Scientist: The starting design is an antibody Fv against NFATC2-interacting protein.

The target sequence is: MRKSEPLQSVVDHMATHLGVSPSRILLLFGETELSPTATPRTLKLGVADIIDCVVLASSPEATETSQQLQLRVQGKEKHQTLQVSLSQDSPLKTLMSHYEEAMGLSGQKLSFFFDGTKLSGRELPADLGMESGDLIEVWG

The starting heavy and light chains are: VH: QVQLVQSGAEVKKPGSSVKVSCKASGGSFGNGSVSWVRQAPGQGLEWMGGILVEIGAANYAQKFQGRVTITADESSAYMELSSLRSEDTAVYYCATKDPSILPSGLAYWGQGTLVTVSS VL: DIQMTQSPSTLSASVGDRVTITCRASQNIYSNVAWYQQKPGKAPNLLIYKASRLHTGVPSRFSGSGSGTEFTLTISSLQPDDLATYYCQQRFDKPTFGQGTKVEVK

Here is the predicted structure of the unmutated complex.
Amino acid sequence: MRKSEPLQSVVDHMATHLGVSPSRILLLFGETELSPTATPRTLKLGVADIIDCVVLASSPEATETSQQLQLRVQGKEKHQTLQVSLSQDSPLKTLMSHYEEAMGLSGQKLSFFFDGTKLSGRELPADLGMESGDLIEVWG
Amino acid sequence: QVQLVQSGAEVKKPGSSVKVSCKASGGSFGNGSVSWVRQAPGQGLEWMGGILVEIGAANYAQKFQGRVTITADESSAYMELSSLRSEDTAVYYCATKDPSILPSGLAYWGQGTLVTVSS
Amino acid sequence: DIQMTQSPSTLSASVGDRVTITCRASQNIYSNVAWYQQKPGKAPNLLIYKASRLHTGVPSRFSGSGSGTEFTLTISSLQPDDLATYYCQQRFDKPTFGQGTKVEVK
């Protein structure tokens, strides 16, 4: 791990390896909880230092935002359609980024529409009343 | 809130084209969409297509693909149907959603435009 | 295209009756249904969107229910003003309407 790289990369790696949400991962150095936004450089960690990984029984965020939605994201062509799982309290930017990466369209200026209204990416599905099966249309 | 005002009735001959306009009274469509729906005499409602006004992106029902063209500017939308047949005799409506409600159905409808196709 | 099949085609009922209109989709459309009321010579009016959500100003005697492939519009106590043709519309993909249900008073 690079000394300037945030510990979030460690959290993400451990979450994948353990098959749990990243929000269930707690990093400790000794008895001190480490922020995922901190870097080994700012914490003065060396290559021989040991970071403990604790898996929480439940995610604090998941306890408050329990629902996953299955949203349909559709581009101009039929092969540019993707079903995305998203928490009702996750910003739609997350879905937009996922779609762009999955379709190999990163770097293109894409516009996302829900029910004919352009999405900024800052919206939450819960605030828009989104439900599973809802369609997001993509144009570029 | 927004009233949709459509162009007047038209009588057309088979093989010709018709262009129906729809204007947002007192404002613009904003970043919304406009749908076109028709109804033949004594028949049900039939969606023809719609347009995302901001970007001019139109989508059409397969039945009308190739014969219908939908366009829009900030305050007006247009539907042009070509190669008219007597079966195209209908009232043509424009409609839009309530922009304050997501998701919404078609909350605002124009008064309808009767297009009669007769030889 | 997704087909929407309404039943019945015509319904005769008395003032005060509970009226139920059914709409079936040819595939799972989740809750992506709207219901419209149309009186003779008038444009349609939106009643229900997203299967069960009442549009502003619609009387509370109207309600919608269902998900997946089967949807119902209910009028809890029919009023004279409710004499109309009712349409369902799927909004899951390119919208399509049901063929309509004409409600008449005995």

How does it sit?

Colleague: Every structure and effect here comes from computation, with no experiment to confirm it. Numbering is sequential along each chain; H: and L: mark the antibody's chains, and unprefixed residues are the target's. CDR-H2 covers F113 and W139, with H:E54 pairing with K118. CDR-H3 meets F114, D115 and T117. The light chain contacts R72, D115 and the loop from E131 to D134.

Scientist: Take H:K97→R + H:L102→Y + L:F92→D. The CDR-H3 lysine rests against D115, the leucine against D115 and T117, and the CDR-L3 phenylalanine against R72. How does this variant compare with the starting parent sequence?

Colleague: It is predicted to bind about as well, so the parent stays. The arginine pairs with D115 and hydrogen-bonds to T117, the tyrosine reaches F114 and L128, and the aspartate trades packing and a backbone hydrogen bond for a salt bridge with R72. Gains and losses may cancel.

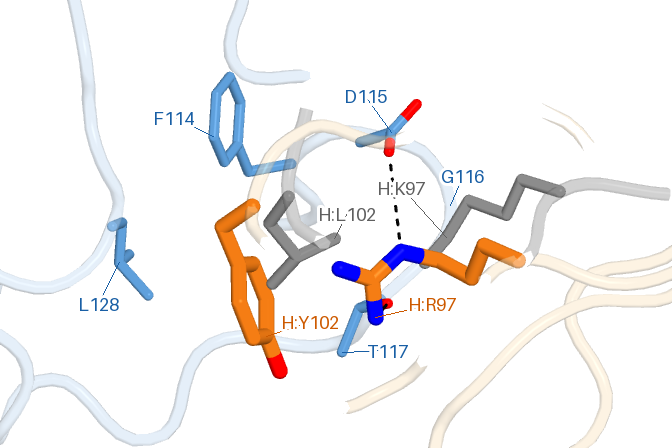
H:L102→Y and H:K97→R near F114, D115, T117 and L128, with old side chains gray, new ones orange and target residues blue. In every panel, a dashed line is a polar contact in that particular model; the text follows the consensus of the predictions, so the two can differ.

Scientist: In H:G32→T + H:P103→K, the CDR-H1 glycine grazes G116, and the proline lies on F114 and D115. Might binding be poorer?

Colleague: No, it is expected to improve, and this becomes the parent. The threonine still only grazes G116. The lysine keeps F114, adds a backbone hydrogen bond with D115 and pairs with D134. Positive charge plausibly suits this acidic patch, though neither substitution is isolated.

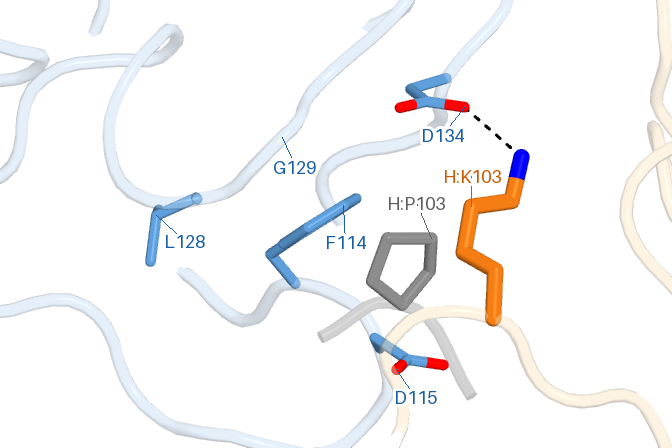
H:P103→K near F114, D115 and D134.

Scientist: H:K97 now forms a salt bridge with D115. Does H:K97→R alone weaken or strengthen binding?

Colleague: It strengthens predicted binding and is carried forward. Arginine keeps the salt bridge and adds hydrogen bonds to T117 and the D115 backbone, probably because its broad guanidinium group can serve several partners at once.

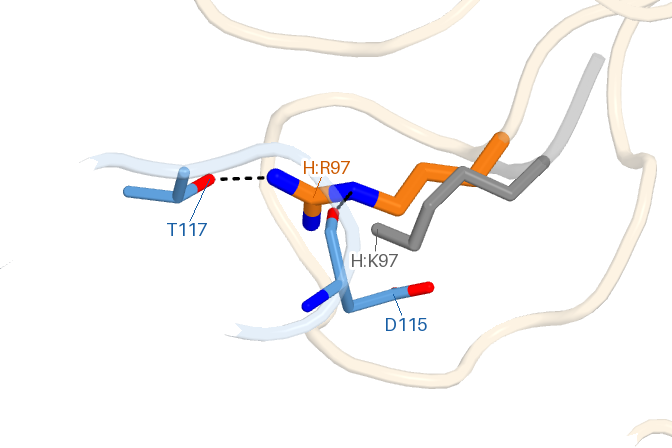
H:K97→R beside D115 and T117.

Scientist: Consider H:N31→F + H:A57→S + L:N32→P. H:N31 has a backbone hydrogen bond with T117, H:A57 sits on W139, and L:N32 brushes G133 and D134. Is the effect positive, negative or null?

Colleague: Strongly negative in the prediction, so the parent stands. The serine stays on W139, but neither phenylalanine nor proline holds a contact, and L:K50 loses its salt bridge with E131. Proline may also distort CDR-L1.

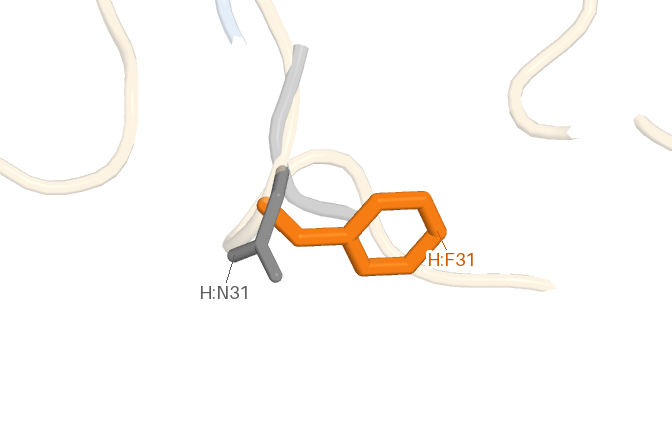
H:N31→F, with no target residue close enough to draw.

Scientist: What about H:A58→P + H:R97→K? The alanine has no lasting contact, while the arginine engages D115 and T117.

Colleague: The predicted impact is negative, and both are dropped. Proline only skims W139. Lysine keeps the salt bridge but loses arginine's hydrogen bonds, which likely explains at least part of the decline.

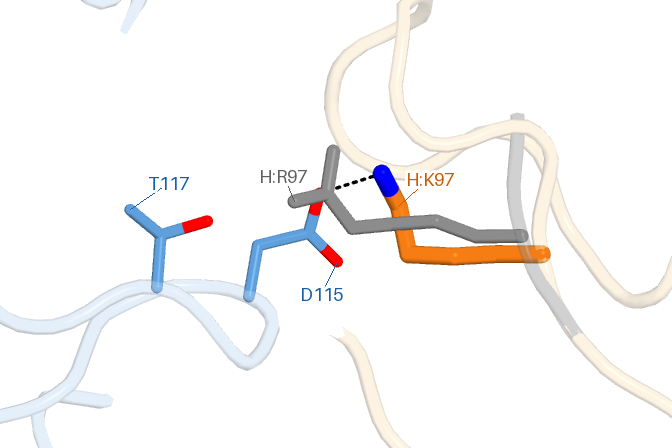
H:R97→K beside D115 and T117.

Scientist: In H:L102→F + L:S31→R, the leucine currently touches F114 and L128, and the CDR-L1 serine just reaches E131. How does this variant compare?

Colleague: It is predicted to bind more tightly and becomes the parent. The ring spans F114, T117 and L128, while the arginine forms a salt bridge with E131. Fuller hydrophobic coverage and complementary charge could each contribute.

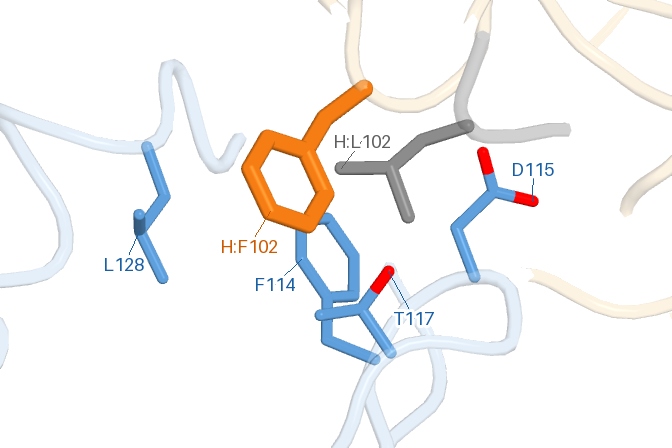
H:L102→F among F114, T117 and L128.

Scientist: Next is H:S33→I + H:L52→I + L:Y30→W. The serine grazes G116, the leucine covers F113, G116 and W139, and the tyrosine lies on S132 and G133. Might this bind more poorly?

Colleague: No, better binding is predicted, and all three are kept. H:I33 settles against D115 and G116, H:I52 keeps leucine's partners, and L:W30 extends to Q70. The added buried surface may outweigh losing the salt bridge between L:R91 and D115.

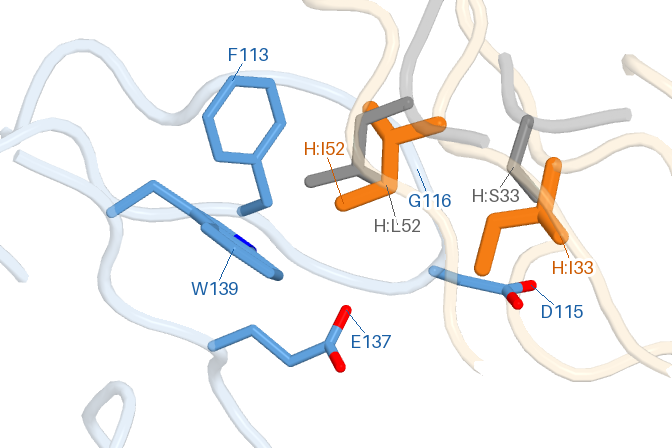
H:L52→I and H:S33→I near F113, D115, G116 and W139.

Scientist: Does H:T32→I + H:F102→I + L:N32→Y weaken or strengthen binding? The threonine skims D115 and G116, the phenylalanine spans F114, T117 and L128, and the asparagine brushes G133 and D134.

Colleague: It greatly weakens predicted binding, so none is kept. H:I32 only grazes G116, and H:I102 touches F114 and D115 but loses T117 and L128. The tyrosine gains hydrogen bonds to E131, S132 and D134, so contacts alone hardly explain so large a drop.

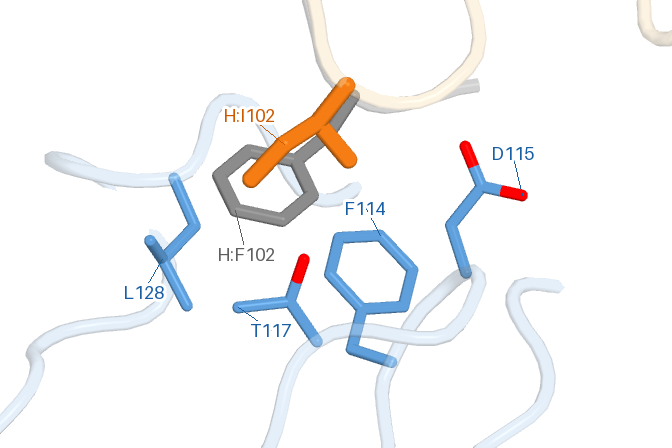
H:F102→I near F114, D115, T117 and L128.

Scientist: And H:F102→Y alone, at that ring over F114, T117 and L128: positive, negative or null?

Colleague: Essentially null, as modelled, and phenylalanine stays. Tyrosine touches the same residues, suggesting that the ring does the work and the hydroxyl adds little.

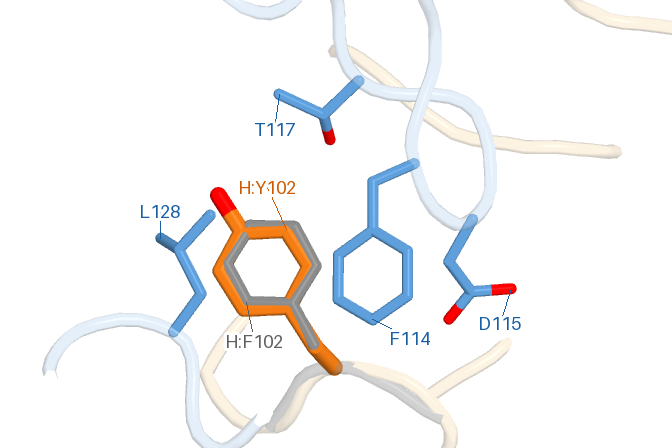
H:F102→Y among F114, T117 and L128.

Scientist: How would you describe H:I33→R + H:I55→F + H:F102→W? H:I33 rests on D115 and G116, H:I55 on F113 and W139, and H:F102 on F114, T117 and L128.

Colleague: Most likely negative, by the prediction, so the parent is unchanged. Both larger rings keep their predecessors' partners, while arginine leaves D115 and G116 to pair with E137. Lost packing or crowding could be responsible.

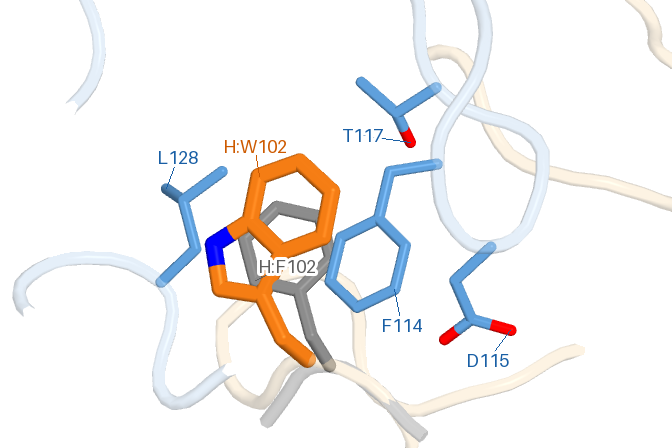
H:F102→W among F114, T117 and L128.

Scientist: Take H:T32→I + H:I52→F + H:F102→I. The threonine skims D115 and G116, H:I52 covers F113, G116 and W139, and H:F102 has the same partners as before. How does it compare?

Colleague: Weaker binding is predicted, and it is set aside. H:I32 grazes G116 and H:F52 adds E137, but H:I102 retains only F114. Losing T117 and L128 again is a plausible cost, although the recurring H:T32→I could also matter.

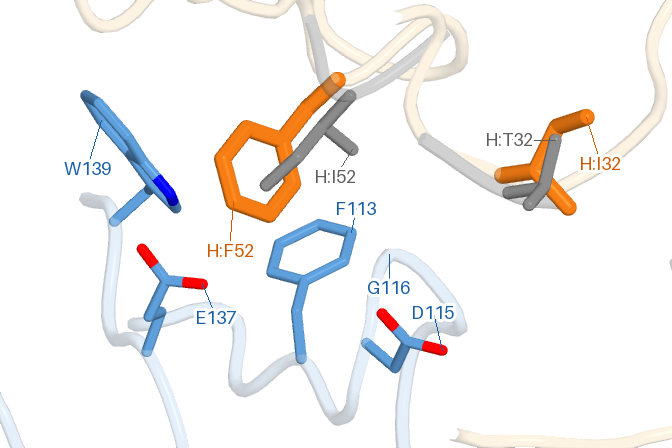
H:I52→F and H:T32→I near F113, G116, E137 and W139.

Scientist: L:F92 lies against R72 and shares a backbone hydrogen bond with it. Might L:F92→L bind more poorly?

Colleague: Yes, poorer binding is expected, so phenylalanine remains. Leucine still touches R72, but the hydrogen bond goes, and L:W30 loses Q70. A flat ring probably fits against arginine better and helps position this edge of the interface.

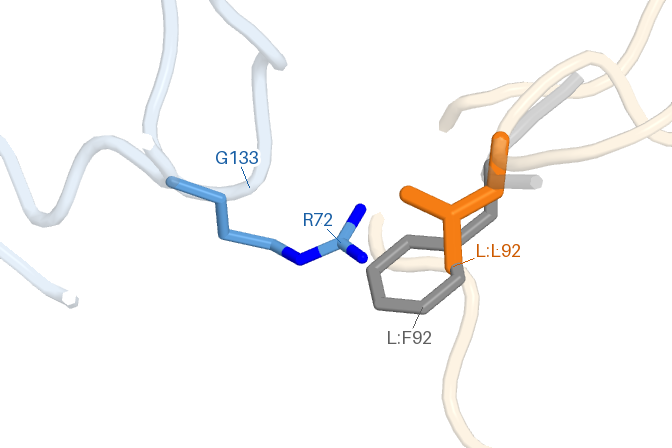
L:F92→L near R72 and G133.

Scientist: In H:T32→Q + H:I101→K + L:N32→H, the old residues make only glancing contacts: threonine with D115 and G116, isoleucine with D115, and asparagine with G133 and D134. Weaker or stronger?

Colleague: Predicted binding weakens, and the parent holds. Glutamine grazes G116, and lysine finds no stable partner. Histidine gains packing on G133 and D134 and a hydrogen bond to the S132 backbone, so the contacts leave the decline unexplained.

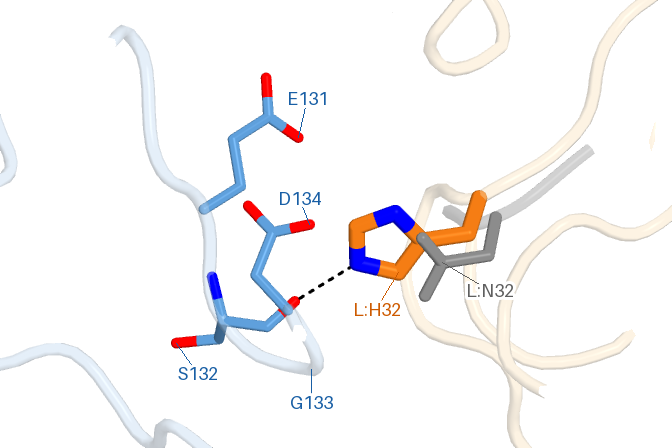
L:N32→H beside the loop from E131 to D134.

Scientist: H:R97→Y + L:N32→D replaces the arginine bonded to D115 and T117 and the asparagine near G133 and D134. What is the effect on affinity?

Colleague: Strongly negative, as computed, so neither is kept. Tyrosine scarcely reaches D115, and the aspartate puts negative charge beside D134. Lost attraction and new repulsion probably compound.

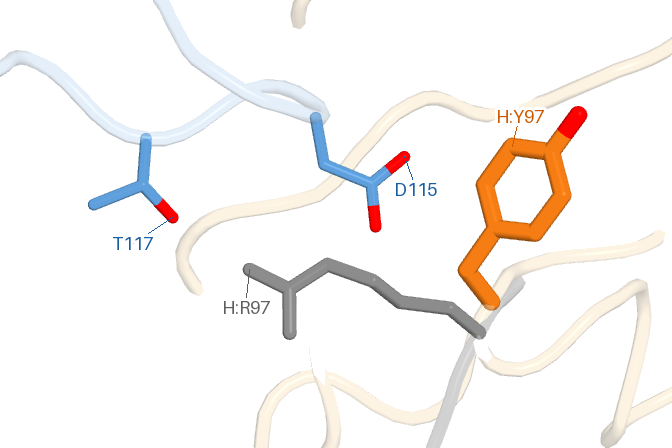
H:R97→Y near D115 and T117.

Scientist: H:I33 sits against D115 and G116. What impact does H:I33→V have?

Colleague: Negligible, by the prediction, and isoleucine stays. The shorter valine only brushes those residues, so close packing here seems to matter little by itself.

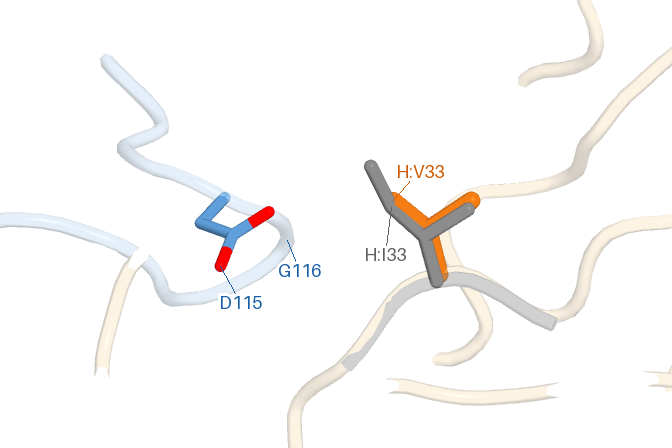
H:I33→V near D115 and G116.

Scientist: H:R97→G removes the side chain bonded to D115 and T117. How does that variant compare with the parent?

Colleague: It is predicted to bind more weakly and is dropped. Glycine makes no lasting contact, supporting the inference that arginine's salt bridge and hydrogen bonds anchor CDR-H3.

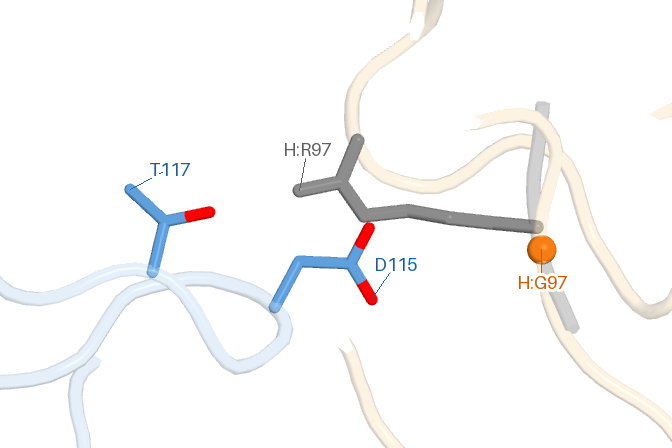
H:R97→G near D115 and T117.

Scientist: Which design is best overall?

Colleague: The one carrying H:G32→T + H:S33→I + H:L52→I + H:K97→R + H:L102→F + H:P103→K + L:Y30→W + L:S31→R. It is predicted to bind far better than the start, with a confidently modelled interface.

Its sequences are: VH: QVQLVQSGAEVKKPGSSVKVSCKASGGSFGNTIVSWVRQAPGQGLEWMGGIIVEIGAANYAQKFQGRVTITADESSAYMELSSLRSEDTAVYYCATRDPSIFKSGLAYWGQGTLVTVSS VL: DIQMTQSPSTLSASVGDRVTITCRASQNIWRNVAWYQQKPGKAPNLLIYKASRLHTGVPSRFSGSGSGTEFTLTISSLQPDDLATYYCQQRFDKPTFGQGTKVEVK

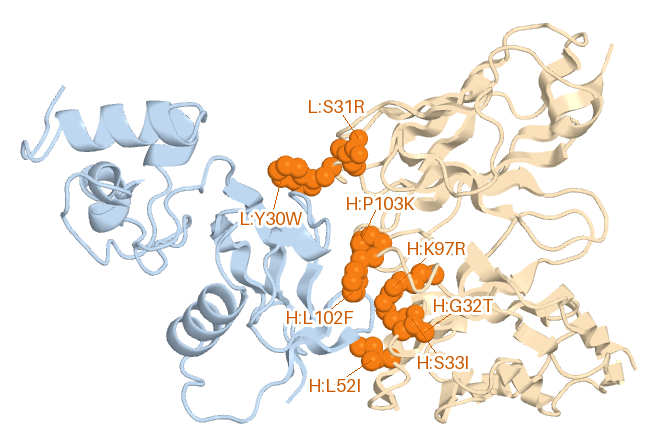
The final complex, with the target pale blue, the binder pale orange and side chains that differ from the start as orange spheres.

Scientist: What does this target want from a binder?

Colleague: The predictions favor positive charge at its acidic loops and nonpolar surface over its hydrophobic patches. The clearest preferences are arginine at H:97 for D115 and T117, and phenylalanine over leucine at L:92 for R72. At H:102, phenylalanine and tyrosine serve about equally over F114, T117 and L128, as do isoleucine and valine at H:33.

With less certainty, because they are never changed alone, the favored arrangement has H:I52, H:I55 and H:A57 over the F113 and W139 patch, H:K103 against F114 and D115, and L:W30 across Q70, S132 and G133. L:R31, L:K50 and L:R53 surround E131, with L:K50 also reaching D134.

The predictions argue against replacing H:R97 or L:F92 with residues that give up their bonds and, more tentatively, against isoleucine at H:102 or negative charge beside D134. Every variant altering L:N32 or H:T32 has weaker predicted binding, though always alongside other substitutions. Extra contacts alone do not ensure a better prediction.